The target was a secreted protein from Venturia.

Target sequence: MKATVTIPLLLGSLAASTHAIGIRFCTDANFHGTCGTYNLPRNTCWNVPRPANDKISSLDTLGANCIFYKDAYCKGPSFKANGKKPTIPANMNDKISSVKCT

Starting binder sequence: QPPSARERLERLIEELRRLPDGASDALIRIAREILEILRRYGASEALREAVDRLQARIFGNPAFTPEAIRLHARISARIAAQ

Here is the predicted structure of the unmutated complex.
Amino acid sequence: MKATVTIPLLLGSLAASTHAIGIRFCTDANFHGTCGTYNLPRNTCWNVPRPANDKISSLDTLGANCIFYKDAYCKGPSFKANGKKPTIPANMNDKISSVKCT
Amino acid sequence: QPPSARERLERLIEELRRLPDGASDALIRIAREILEILRRYGASEALREAVDRLQARIFGNPAFTPEAIRLHARISARIAAQ
Repeated sequence: MKATVTIPLLLGSLAASTHAIGIRFCTDANFHGTCGTYNLPRNTCWNVPRPANDKISSLDTLGANCIFYKDAYCKGPSFKANGKKPTIPANMNDKISSVKCT
Repeated sequence: QPPSARERLERLIEELRRLPDGASDALIRIAREILEILRRYGASEALREAVDRLQARIFGNPAFTPEAIRLHARISARIAAQ
């Protein structure tokens, strides 16, 4: 057996726990610009933290079913996503303030 | 003279700012105090800021604190229901 970089594949990215899920945001369309991954609760409205809250132009729900809202506390205009969104609806681009995922 | 709700919230925001990672008991205590203030006085701007800071400390921590997560959900749901 090669004693190479057979590093355990159990990286911490198994993160879809009973408590939280991960999602990815990027500041430019098509996953360009500055990107980050955020942990957020299941089934609870999560407000996008500053400074990300007015800069999201693409996102990946990483397998979760989410509703994204224009206003904090899951209020105002919304759209659903599951998976990659390389663009955001025009009325929501750079305006996402909260999200609720299952 | 007891501190106002605003003064209490400002103290909690500063405490959240200084809190070390892994301070689970402090997170739970702070979340309970925020919920109590919310129930008595409603969701002021200062309370919304405190909740945002609480959220960041709970979900930015590599280790999750289940009771703090449950308290955050109760706080968030109550604010959203206004």

All structures and binding changes described here were predicted by computer rather than measured.

## Trial 1: V51L

For the V51L variant, binding was expected to be much weaker than that of the starting design, the first incumbent. In binder helix 3, V51 had only grazed the target's Y73, yet with leucine no reliable pose emerged. The longer side chain may not have fitted, though so light a contact hardly explained the loss.

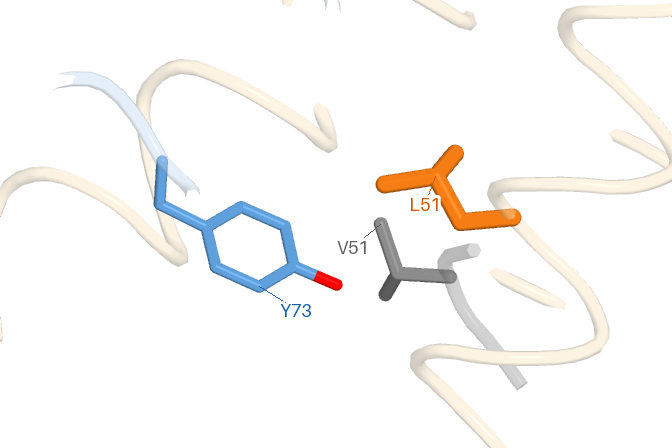
V51L near target Y73, with the old side chain in gray, the new one in orange and target residues in blue. Throughout, dashed lines are the polar contacts of just the one model drawn; the description keeps to bonds found in a majority of the models.

## Trial 2: H72Y

Computationally, the binder carrying H72Y bound comparably to the incumbent. In helix 4, histidine had brushed the target's P41, T44 and C45. Tyrosine packed against the first two and hydrogen-bonded to the C45 backbone, while binder F59 gained contact with target W46. The added contacts brought no clear benefit, and histidine stayed.

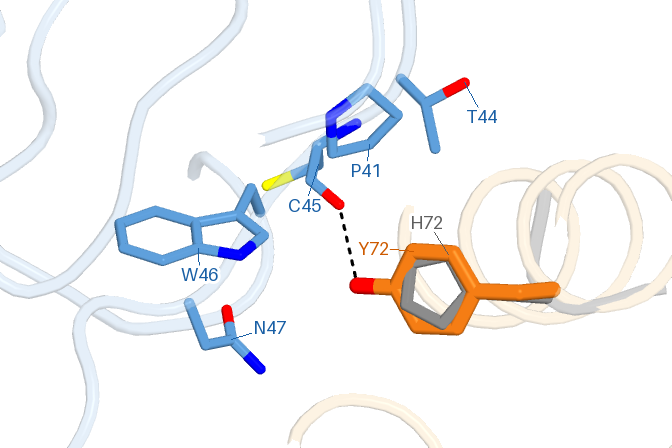
H72Y with target P41, T44, C45, W46 and N47.

## Trial 3: R39A

Against the incumbent, R39A was predicted to improve binding, and the variant took its place. Neither arginine nor alanine at this helix 2 position made steady contact with the target. Alanine favors helices and may have steadied the binder's fold, but the contacts offered no explanation.

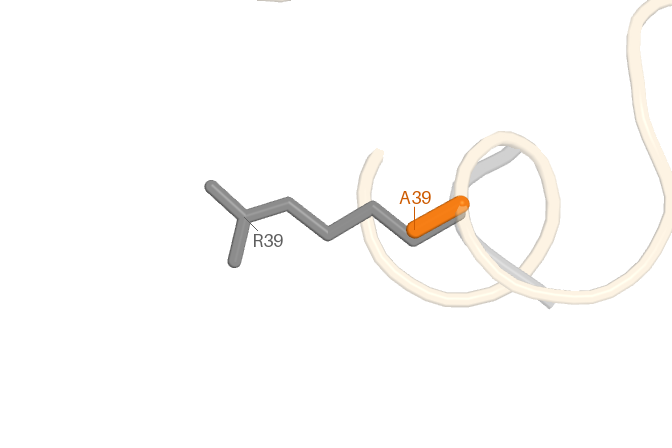
R39A, with no target residue close enough to draw.

## Trial 4: F59L

For the F59L variant, expected binding was on par with the incumbent's. In helix 3, phenylalanine had rested on the target's N39, L40 and P41; leucine kept the last two and reached W46. The pose shifted, bringing binder F64 and I69 onto target P41, and I69 onto W46 as well. Binder F64 lost target N39, A73 lost T44, and S76 lost its hydrogen bond to C45. Gains and losses apparently balanced, and phenylalanine was retained.

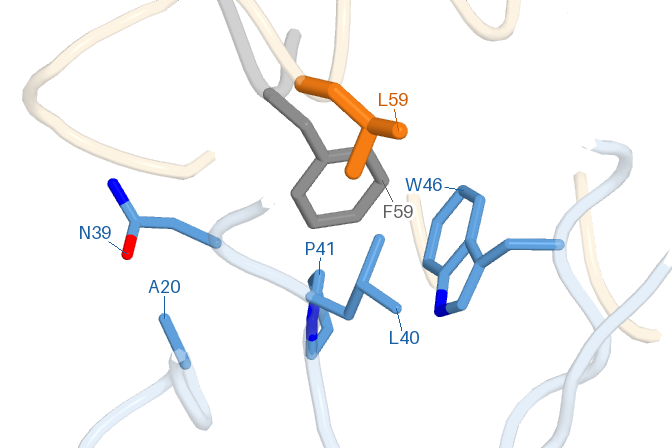
F59L with target A20, N39, L40, P41 and W46.

## Trial 5: S76Q

Computationally, the binder carrying S76Q bound more strongly than the incumbent and replaced it. Serine in helix 4 had offered only a hydrogen bond to the target's C45 backbone. Glutamine preserved that bond and also packed against target T44 and Y73, suggesting that its extra length filled space that serine had left empty.

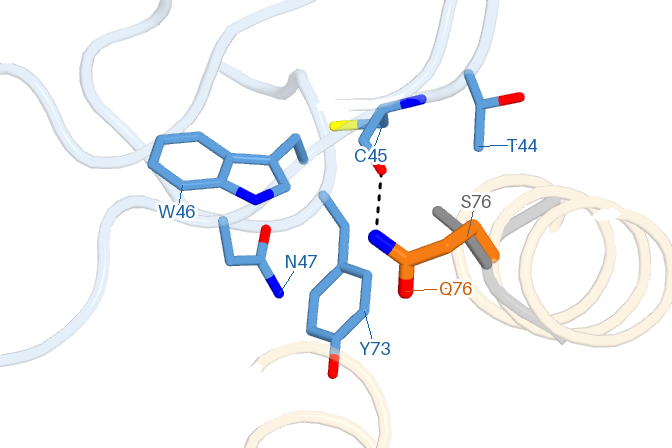
S76Q with target T44, C45, W46, N47 and Y73.

## Trial 6: H72Y

Against the incumbent, which now carried R39A and S76Q, H72Y was predicted to leave binding about the same. Tyrosine again turned glancing contacts into packing on target P41 and T44 and a hydrogen bond to the C45 backbone. Binder Q76, however, lost its own bond to C45 and packed against it instead. One bond seemed to have been traded for another, and the mutation was not kept.

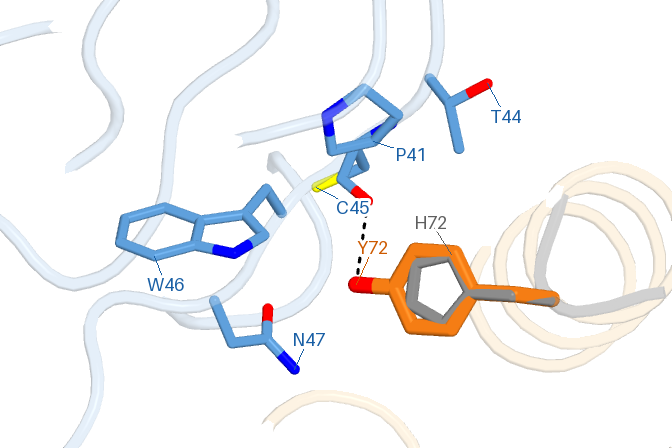
H72Y with target P41, T44, C45, W46 and N47.

## Trial 7: Q55I

For the Q55I variant, the expectation was far weaker binding than the incumbent's. Glutamine in helix 3 had lain against the target's W46 and hydrogen-bonded to the backbone of N47. Isoleucine has no polar group to make that bond, which may be why the variant could not be placed with confidence.

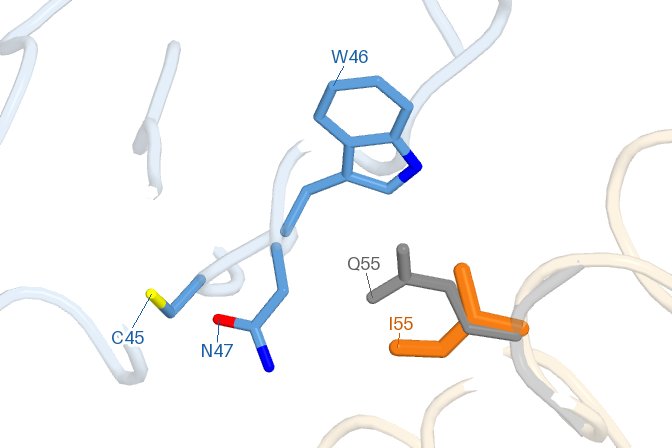
Q55I, laid onto the earlier design's pose, with target C45, W46 and N47.

## Trial 8: L38A

Computationally, the binder carrying L38A compared favorably with the incumbent and succeeded it. Neither side chain at this helix 2 position touched the target consistently, but contacts changed elsewhere. Binder R48 gained a hydrogen bond to the backbone of target V48 and packed on A72, and binder Q55 packed on target N47, while binder F64 lost target N39. Trimming the leucine perhaps let helix 3 settle differently against the target.

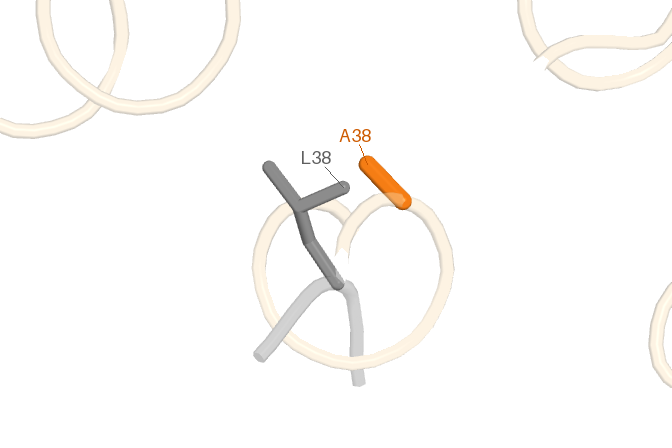
L38A, with no target residue close enough to draw.

## Trial 9: P66S

Against the incumbent, P66S was predicted to make a poorer binder and was dropped. Proline, early in helix 4, had lightly touched the target's H19, whereas serine made no lasting contact. Beyond that small loss, proline's rigid ring may have helped set the start of the helix.

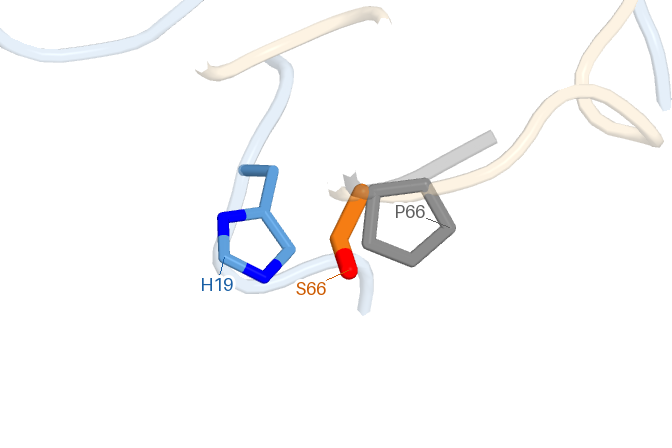
P66S near target H19.

## Trial 10: A73I

For the A73I variant, expected binding fell far below the incumbent's. Alanine in helix 4 had packed against the target's T44, and with isoleucine no dependable pose was found. Where a lone methyl group already reaches the target, there is probably little room for a branched side chain.

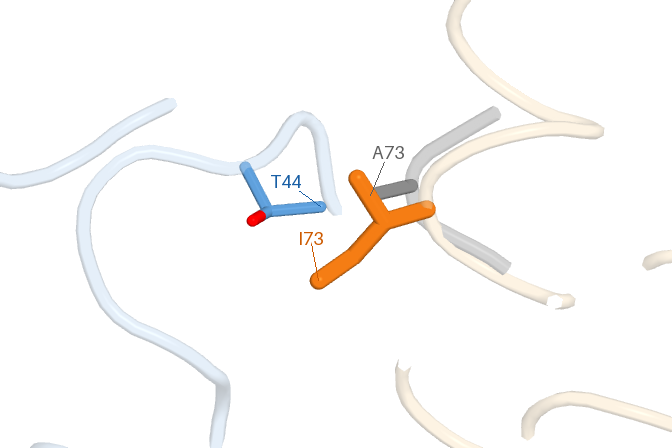
A73I near target T44.

## Trial 11: Q55W

Computationally, the binder carrying Q55W bound much less well than the incumbent. Glutamine had packed on target W46 and N47 and bonded to the N47 backbone; tryptophan left the binder without a credible pose. As with isoleucine, hydrophobic bulk seemed no substitute for a slender side chain ending in an amide.

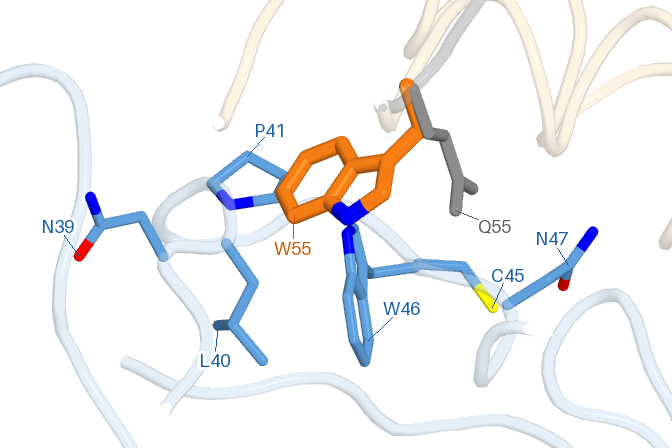
Q55W, laid onto the earlier design's pose, with target N39, L40, P41, C45, W46 and N47.

## Trial 12: Q76S

Against the incumbent, the reversion Q76S was predicted to weaken binding severely. Serine still hydrogen-bonded to the target's C45 backbone but gave up glutamine's packing on T44, C45 and Y73. Since the bond survived, the packing was the likely source of glutamine's advantage, and glutamine stayed.

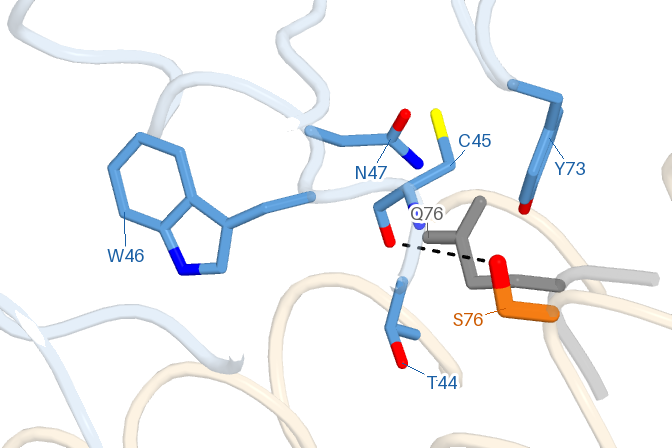
Q76S with target T44, C45, W46, N47 and Y73.

## Trial 13: F59W

For the F59W variant, binding was expected to be far weaker than the incumbent's. Tryptophan kept phenylalanine's contacts with target N39, L40 and P41, but left W46 and reached H19 and A20. Meanwhile binder F64 lost target A20, and binder Q76 lost T44. The larger ring appeared to intrude on F64's place and disturb the wider fit.

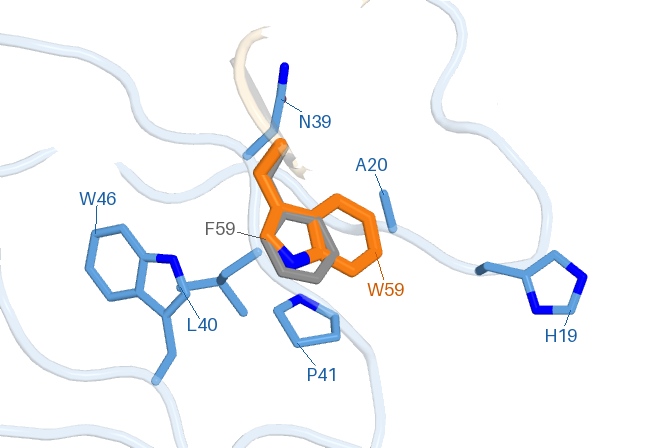
F59W with target H19, A20, N39, L40, P41 and W46.

## Trial 14: F59S

Computationally, the binder carrying F59S bound less well than the incumbent. Serine merely skimmed target N39 and W46, abandoning L40 and P41. Binder I58 and H72 gained contact with target W46, and I69 with P41, but binder R48, F64 and Q76 lost target A72, A20 and T44, respectively. Together with the leucine and tryptophan trials, this suggested that the site suited a hydrophobic side chain of moderate size. Phenylalanine remained.

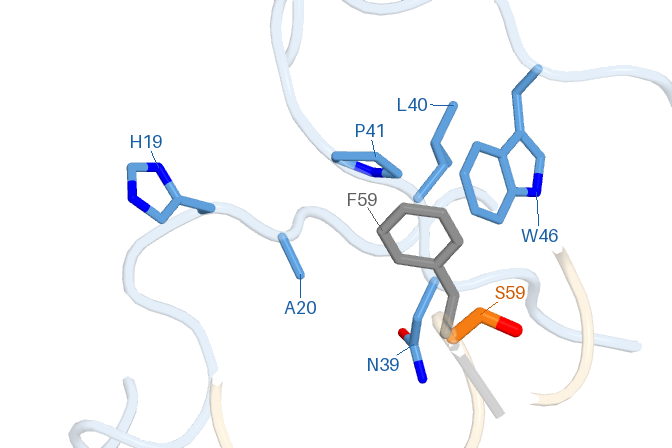
F59S with target H19, A20, N39, L40, P41 and W46.

## Trial 15: A73P

Against the incumbent, A73P was predicted to make a much poorer binder. Alanine had sat against target T44, and proline gave no trustworthy pose. Proline lacks the backbone NH that a helix needs, so it may have distorted helix 4 as well as crowding the site that had excluded isoleucine.

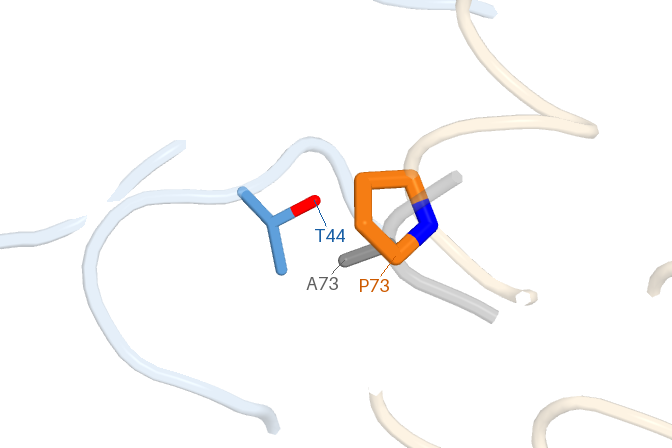
A73P near target T44.

## Trial 16: Q76N

For the Q76N variant, expected binding was much weaker than the incumbent's. Asparagine, one carbon shorter, kept the hydrogen bond to the target's C45 backbone but lost the packing on T44, C45 and Y73. Binder F59 gained target A20, yet R48 lost its bond to target V48 and its contact with A72, and Q55 stopped packing on target N47. The amide evidently needed glutamine's reach, and the incumbent stood.

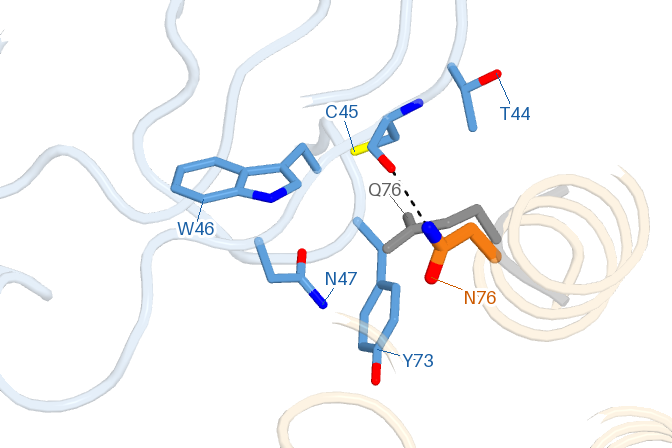
Q76N with target T44, C45, W46, N47 and Y73.

## The resulting design

The best design was the one from trial 8, carrying L38A, R39A and S76Q. It had a confidently modelled interface and was predicted to bind far better than the starting design.

Final binder sequence: QPPSARERLERLIEELRRLPDGASDALIRIAREILEIAARYGASEALREAVDRLQARIFGNPAFTPEAIRLHARIQARIAAQ

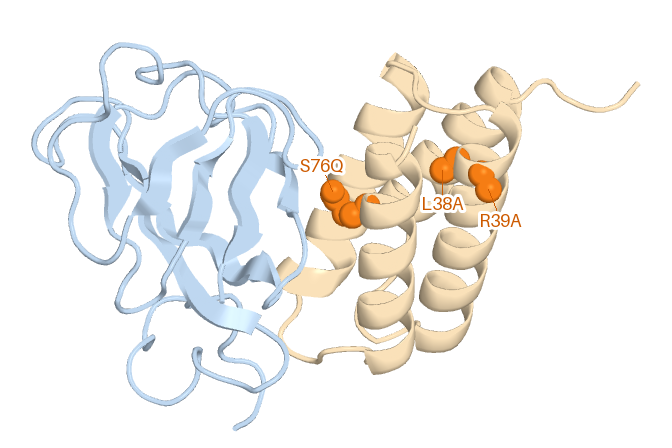
The final complex, with the target in pale blue, the binder in pale orange and the side chains that differ from the start as orange spheres.

## What the predictions favored

The predictions favored glutamine at binder positions 55 and 76, each combining packing with a hydrogen bond to the target's backbone, at N47 and C45 respectively. Position 59 called for a medium-sized hydrophobic group against target L40, P41 and W46, with leucine roughly matching phenylalanine. Position 73 did best with a small alanine against target T44.

Around this core, binder F64 packed on target A20, I69 on H19 and I79 on Y73, and the backbone of binder A80 hydrogen-bonded to target K75. Binder R48 packed on target N47, A72 and Y73 and bonded to the V48 backbone, despite the like charge of target R50 nearby. None of these binder positions was tested by mutation. Away from the interface, alanine was preferred at binder positions 38 and 39, while tyrosine at 72 added contacts without predicted gain.

The predictions argued against shortening binder residue 76, putting isoleucine or tryptophan at 55, making 59 very large or small and polar, and placing isoleucine or proline at 73. They also favored keeping V51 over leucine and P66 over serine, although both barely met the target.